User: The target is the Treponema nucleoid-associated protein TPE_2722: MNPFDLMKNAKEIQEKISSLKEDMEHESVEGVSGGGLVKLRLKASLQLESIELDPIAVDNRDVQMLEDLIRAAHNDAVIKLKELIQSKFGPLATGLPL

The starting antibody Fv, numbered sequentially along each chain, is: VH: QVQLQESGPGLVKPSETLSLTCTVSGGSISERYNNWGWIRQPPGKGLEWIGSINHKEYPSYNPSLKSRVTISVDTSKNQFSLKMNSMTAADTAVYYCARQPYEKIEWPFKYRLGGFDYWGQGTLVTVSS VL: QSALTQPPSVSGAPGQRVAISCTGSSAVSGGRSDIHWYQQLPRTAPKLLIYGNSNRPSGVPDRFSGSQSGTSASLVITGLQPEDEADYFCQSSNIVTLLSVFGTGTKVTVL

The predicted pose of the binder on its target:
């Protein structure tokens, strides 16, 4: 493989990565727990875009329930984000860390 | 008074898809803080929860059945439905629909998921060639 | 283990007390799961007897009571009557996951 082929392949890979970043820039997923008692949106950047709490999830006598609901909603969003990345990248995305 | 009634075919061929509908009367399927479930019972055996769908239309499924079950709502008809793919003889059972309200437990004061308080009569589904 | 285990059968004479256990470590213990109990008469749909571990719906006699401790829940029937001959199921539900599990069922025989 000559130097031109190596540079061309690296450029094509870099262009594909840039296009994929653009496709993902506006992607977000919704994590849900308790059937909507907690809903949160997680951006592909891993930033939390929003969180919505149903009033019955907020009970000062059971703060642990709210913590469990938030954790479960976040974990649900993480699973969905991994699935979204895998569907867009195909075999190349297998085992991609997030 | 809330009433539930199952409808659908009583006979399904192996490998085909079961489609059942539950019609709710005496109340709205969209009323907040209700969960609407499908439960089955093979002849002479126990109850098995298949899945549920709540007032916000979020489904939950028995993990052992999840790959072949879909539950959906049609609010215009006040109905919720069960689709179960790839039926086998082991799926022969009485199928029930039921309502599961969120309950306010008085002591300590907490919201929890209640029991299934209203049930349909059940419909026998037989899987046979 | 996600199954809820119940004794296959219990029996008692009229007027006696019977107890039905419901055991499952993760499904019974903790503050996220609640246990419900159902009576099923022959050829009928289940009927809710107890919800939220110990609450009786309107119309259920007070001879039916429920409790939960540790990894076990219990349904107690006092003053056993002939019409109590039926199958009984426990069921756990979880407010965080919305998952439900039914117990294996117990046949109550009135002697």

Expert: All structures and binding effects here come from computer prediction, not laboratory measurement.

User: Should I prioritize VH K104->R with VL L98->Q?

Expert: Yes, predicted binding rises, and this becomes the working design. In CDR-L3, Q98 rests on the target's G34-G35 loop as leucine does. In CDR-H3, K104 has no stable contact, while R104 approaches the like-charged target R61. Neither obviously explains the gain, though VH Y102 and F109 newly touch target L37 and D59, respectively.

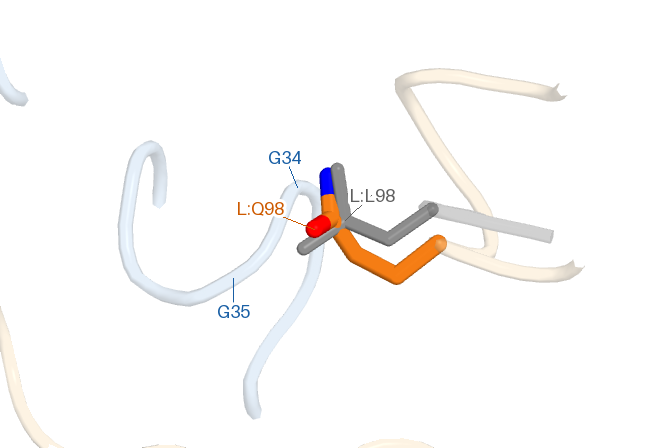
VL L98->Q beside target G34 and G35, with the old side chain gray, the new orange and target residues blue. Throughout, dashed lines are the polar contacts of just the one model drawn; the text goes by what most predictions agree on, which may be fewer bonds.

User: Which binds more tightly, the working design or a variant with VH N54->Y, VH Y58->W and VL V96->L?

Expert: The working design, by a large predicted margin. The variant has no reliable pose. Originally, N54 and Y58 in CDR-H2 hydrogen-bond to the target's G35 backbone and E30, respectively, while V96 in CDR-L3 pairs backbones with target G34. Three larger residues may crowd this glycine loop.

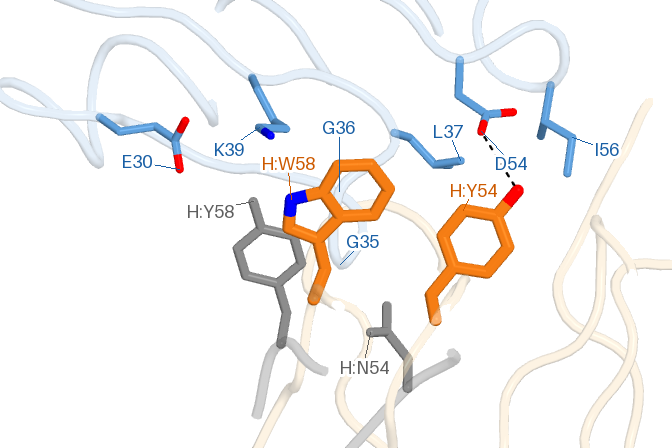
VH Y58->W and N54->Y near target E30, G35 and K39.

User: Do VH Y33->D, Y102->R and F109->L compromise binding?

Expert: Yes, in the prediction. In CDR-H1, position 33 loses its hold on target D54 and I56, and aspartate may repel D54. In CDR-H3, R102 gives up tyrosine's hydrogen bond to target G34 and packing on L37, while L109 only grazes target D59 and R61.

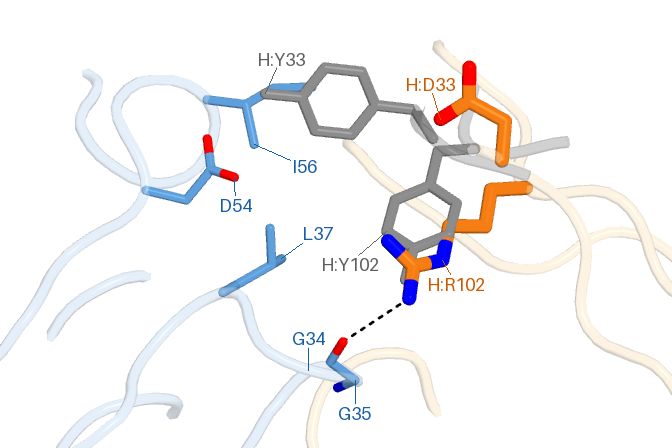
VH Y102->R and Y33->D near target G34, L37 and D54.

User: Are VH Y33->F and R112->K worth prioritizing?

Expert: No, predicted binding falls. F33 still touches target I56 but lacks the hydroxyl that bonds to D54. In CDR-H3, K112 loses arginine's salt bridge to target D62. Even conservative mutations can remove specific polar contacts.

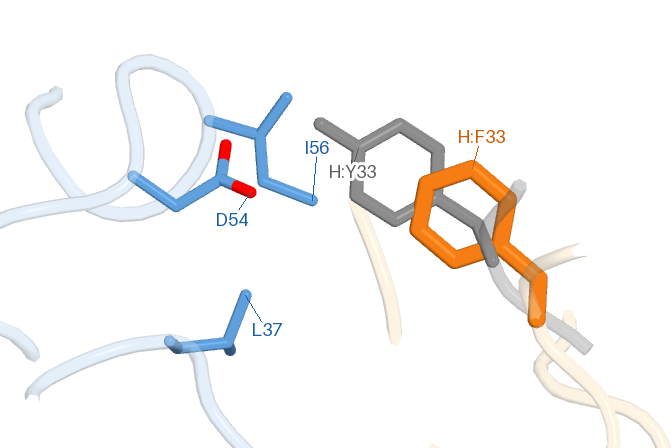
VH Y33->F beside target L37, D54 and I56.

User: How does VH K56->T with VH F109->D and VL R32->L compare?

Expert: The working design is predicted to bind better. In CDR-H2, T56 trades a salt bridge with target D54 for a hydrogen bond to G35. D109 pairs with target R61, but L32 in CDR-L1 loses bridges to target D62 and D68. VH Y33 and Y58 also lose their hydrogen bonds, which may outweigh the gains.

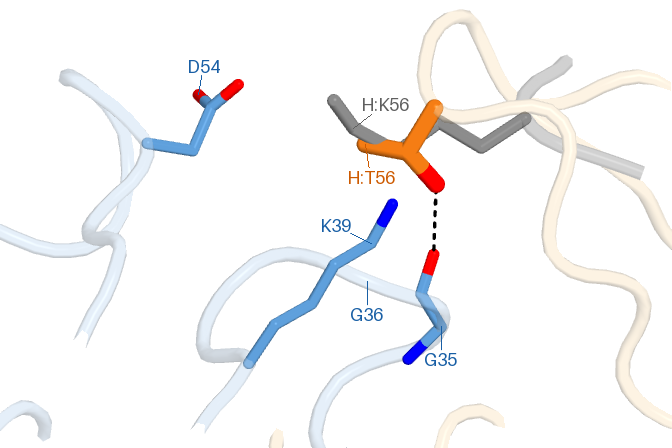
VH K56->T near target G35, G36, K39 and D54.

User: Do VH Y58->K, VL V96->Q and VL Q98->L hurt binding?

Expert: Yes, severely in the prediction, with no dependable pose. Y58 normally lies across target V32, G35, G36 and K39, a surface that probably suits a ring better than lysine. V96 also loses its compact shape, so the cause is unresolved.

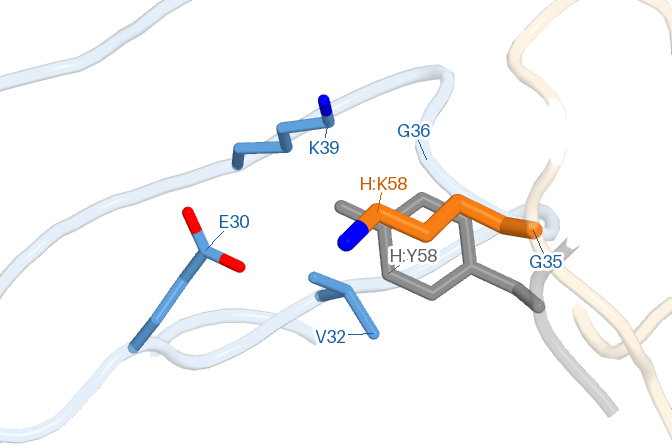
VH Y58->K near target E30, V32 and K39.

User: Should I prioritize VH Y111->V with VL Q98->Y?

Expert: No, expected binding drops. V111 in CDR-H3 still meets target I56 and M65, and Y98 still meets target G34 and G35. The unchanged contacts leave the drop unexplained.

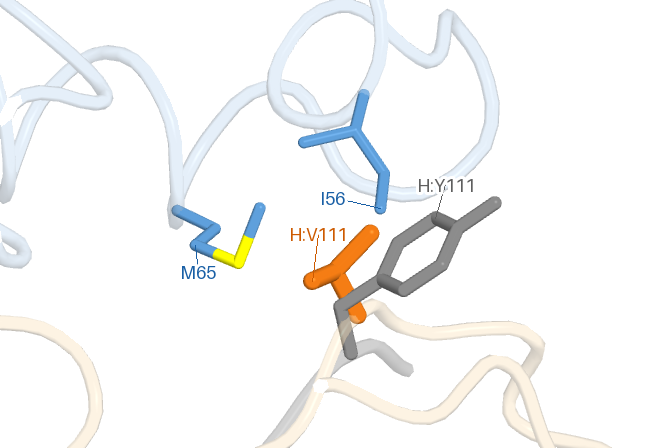
VH Y111->V beside target I56 and M65.

User: Which is tighter, the working design or VH Y102->L with VL R32->K and VL I95->M?

Expert: The prediction favors the working design. L102 loses the contacts with target G34 and L37. K32 keeps the bridge to target D68 but not D62, while M95 in CDR-L3 covers target L37 and M65 as isoleucine does. Losing the tyrosine is one plausible cost.

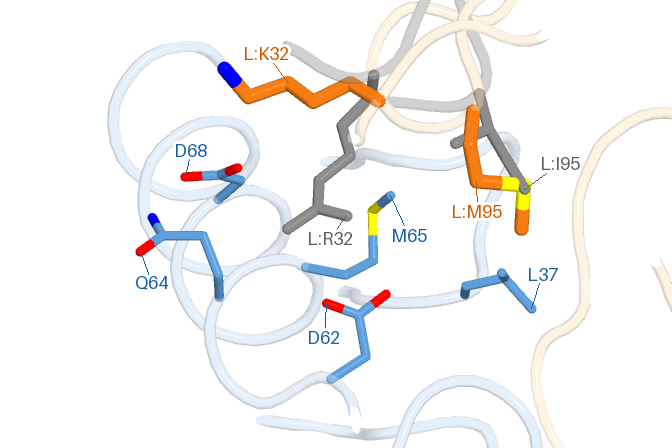
VL R32->K and I95->M near target L37, D62, M65 and D68.

User: Do VH K56->Q, VH F109->T and VL V96->K compromise binding?

Expert: Yes, the predicted loss is large. Q56 swaps the bridge to target D54 for a hydrogen bond to K39, and T109 loses the packing around target R61. K96 keeps valine's contacts and adds a bridge to target D68, which does not rescue the combination.

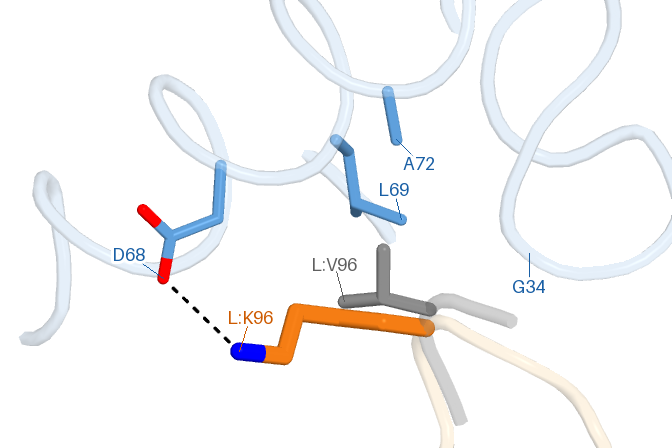
VL V96->K near target G34, D68 and L69.

User: Would you prioritize VH Y58->W, R104->D and Y111->F?

Expert: No, modelled binding falls sharply. W58 loses the hydrogen bond to target E30 and contact with G36. D104 finds no partner despite the nearby target R61, and F111 keeps target I56 but loses M65. Retaining aromatic rings does not preserve the fit here.

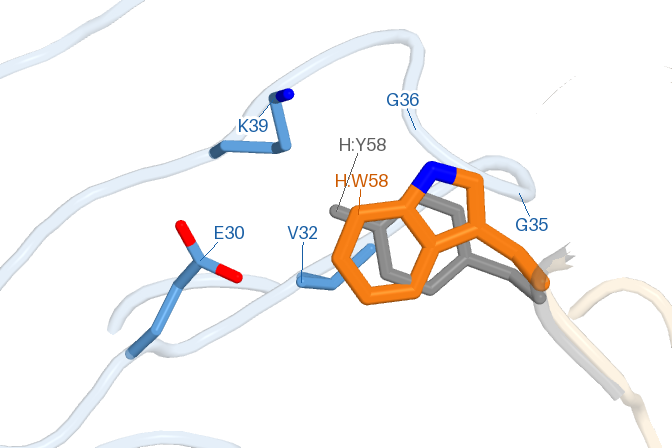
VH Y58->W near target E30, V32 and G36.

User: How does VH R104->E with VH Y111->R compare?

Expert: The working design is predicted to bind far better, and the variant has no trustworthy pose. Position 111 normally touches the hydrophobic target I56 and M65, which probably accommodate a charge poorly. Reversing the charge at 104 may also contribute.

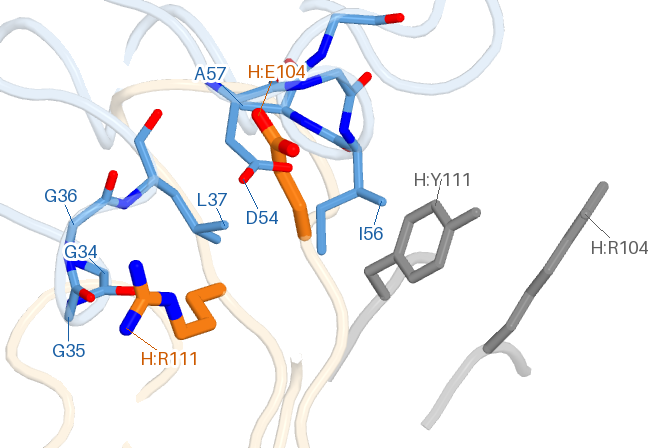
VH Y111->R and R104->E, overlaid on the earlier pose near target L37, D54 and I56.

User: Do VL V96->R and Q98->L weaken binding?

Expert: Yes, greatly, according to the model. R96 adds a bridge to target D68, but VH R32 and Y33 lose their hold on target D54. L98 restores the starting residue with the same contacts, so I suspect the long arginine disturbs the fit.

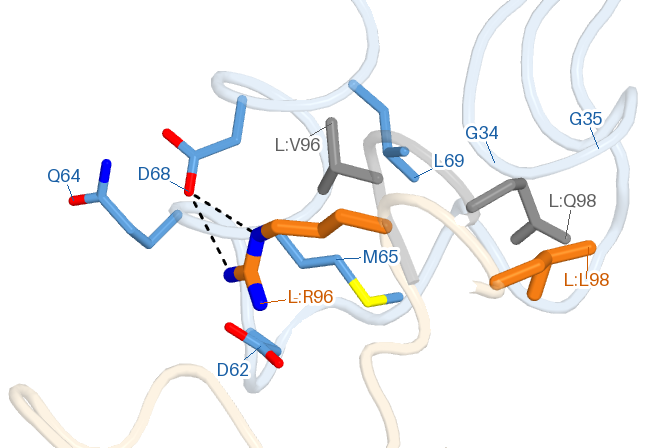
VL V96->R and Q98->L near target G34, G35 and D68.

User: Should I prioritize VH F109->E, VH Y111->L and VL R32->N?

Expert: Yes, predicted binding improves, making this the working design. L111 keeps the packing on target I56 and M65. E109 only brushes target D59 and R61, and N32 replaces two salt bridges with a hydrogen bond to target D68. Meanwhile, VH R104 gains a bridge to target D59 and a hydrogen bond to the I56 backbone. That may drive the improvement, but no mutation is isolated.

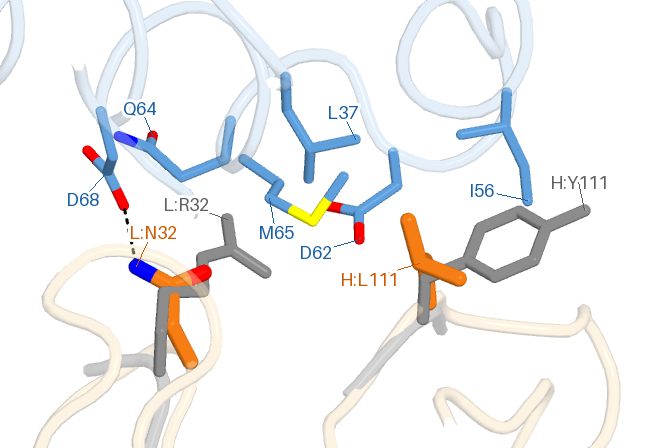
VL R32->N and VH Y111->L near target I56, M65 and D68.

User: Which binds better, this working design or VH R104->Y with VL V96->Q and VL Q98->Y?

Expert: The working design, by far, in the prediction. The variant has no credible pose. Tyrosine cannot reproduce R104's salt bridge, and polar glutamine may suit target L69 less well than valine.

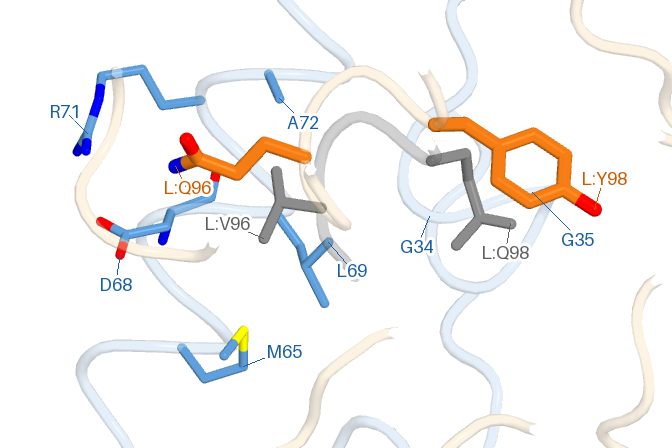
VL V96->Q and Q98->Y near target G34, G35 and L69.

User: Do VH Y102->M and VL I95->T compromise binding?

Expert: Yes, computed binding is weaker. Both original residues lean on target L37. M102 scarcely reaches it, and the smaller, polar T95 touches target M65 instead. Leaving L37 less covered is a likely cost.

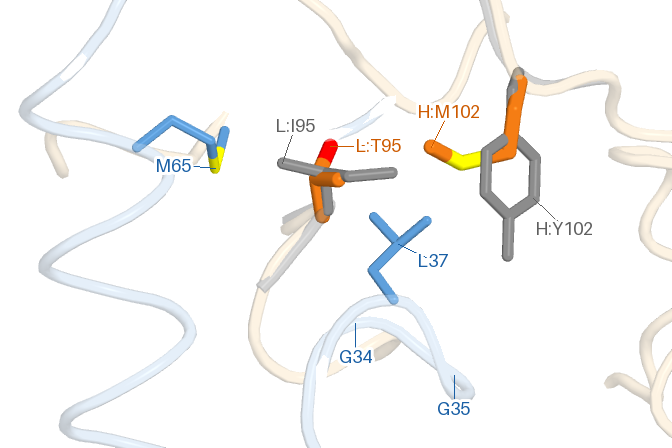
VL I95->T and VH Y102->M near target L37 and M65.

User: Do VH Y33->E and R104->F deserve priority?

Expert: No, predicted binding falls steeply. E33 loses the hydrogen bond to target D54 and may repel it. F104 rests against target R61 but gives up arginine's polar links to D59 and I56.

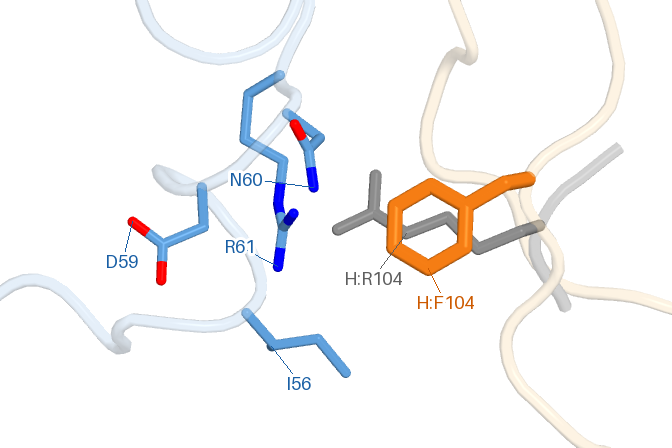
VH R104->F near target I56, D59 and R61.

User: How does a variant with VH R104->P, VH R112->E and VL Q98->Y compare?

Expert: The working design is expected to bind much more tightly. P104 and E112 lose the bridges to target D59 and D62, plausibly releasing CDR-H3 from that acidic loop. The pose shifts, and Y98 moves from the target's glycine loop to H26.

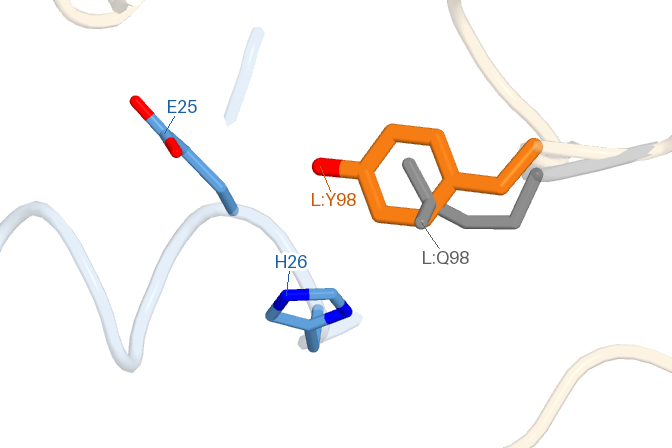
VL Q98->Y near target E25 and H26, with the old binder overlaid on the new pose.

User: Do VH R32->D, VH N34->I and VL D34->S compromise binding?

Expert: No, they improve predicted binding and are carried forward. These CDR-H1 and CDR-L1 positions have no lasting target contact before or after, so the effect is presumably indirect. VH Y102 regains its hydrogen bond to target G34 and VL I95 its packing on M65, while VH K56 loses its links to target G36 and D54.

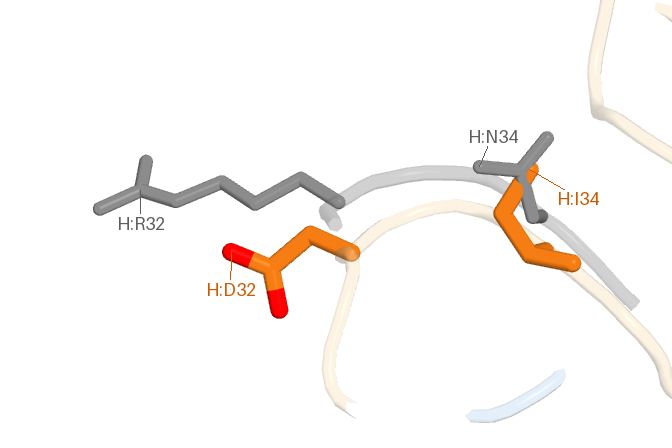
VH R32->D and N34->I, with no target residue close enough to show.

User: Which design is best overall, and what does this target want?

Expert: This last working design has a confidently modelled interface and is predicted to bind far better than the start: VH: QVQLQESGPGLVKPSETLSLTCTVSGGSISEDYINWGWIRQPPGKGLEWIGSINHKEYPSYNPSLKSRVTISVDTSKNQFSLKMNSMTAADTAVYYCARQPYERIEWPEKLRLGGFDYWGQGTLVTVSS VL: QSALTQPPSVSGAPGQRVAISCTGSSAVSGGNSSIHWYQQLPRTAPKLLIYGNSNRPSGVPDRFSGSQSGTSASLVITGLQPEDEADYFCQSSNIVTQLSVFGTGTKVTVL

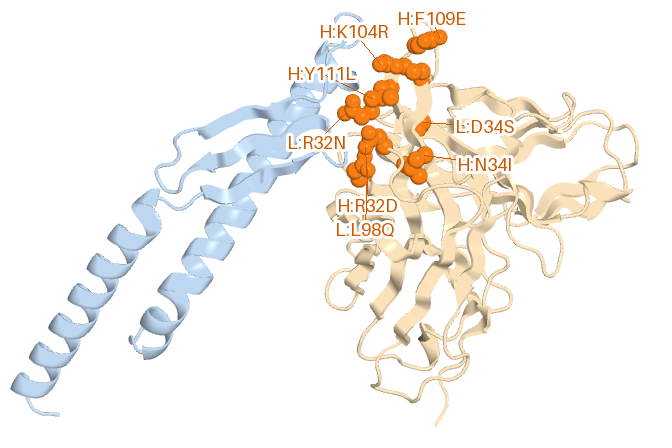
The final complex, with the target pale blue, the binder pale orange and side chains that differ from the start as orange spheres.

The predictions favor a close fit around the target's G34-G36 loop, supplied by VH N54, Y58 and Y102 and VL V96 and Q98. They favor tyrosines that both pack and hydrogen-bond: VH Y33 to target D54, Y58 to E30 and Y102 to G34. Target L37, I56 and M65 suit hydrophobic partners such as VL I95 and VH L111. Target D59 and D62 suit arginines at VH 104 and 112, while a neutral VL N32 can serve target D68.

Mutations always come in groups, so individual preferences remain inferences. Still, the predictions argue against acids at VH 33, 104 or 112, a charge at VH 111, and replacing VH Y102. Above all, they favor keeping VH Y58 and the small VL V96, since every variant changing either fares far worse, even with an added salt bridge.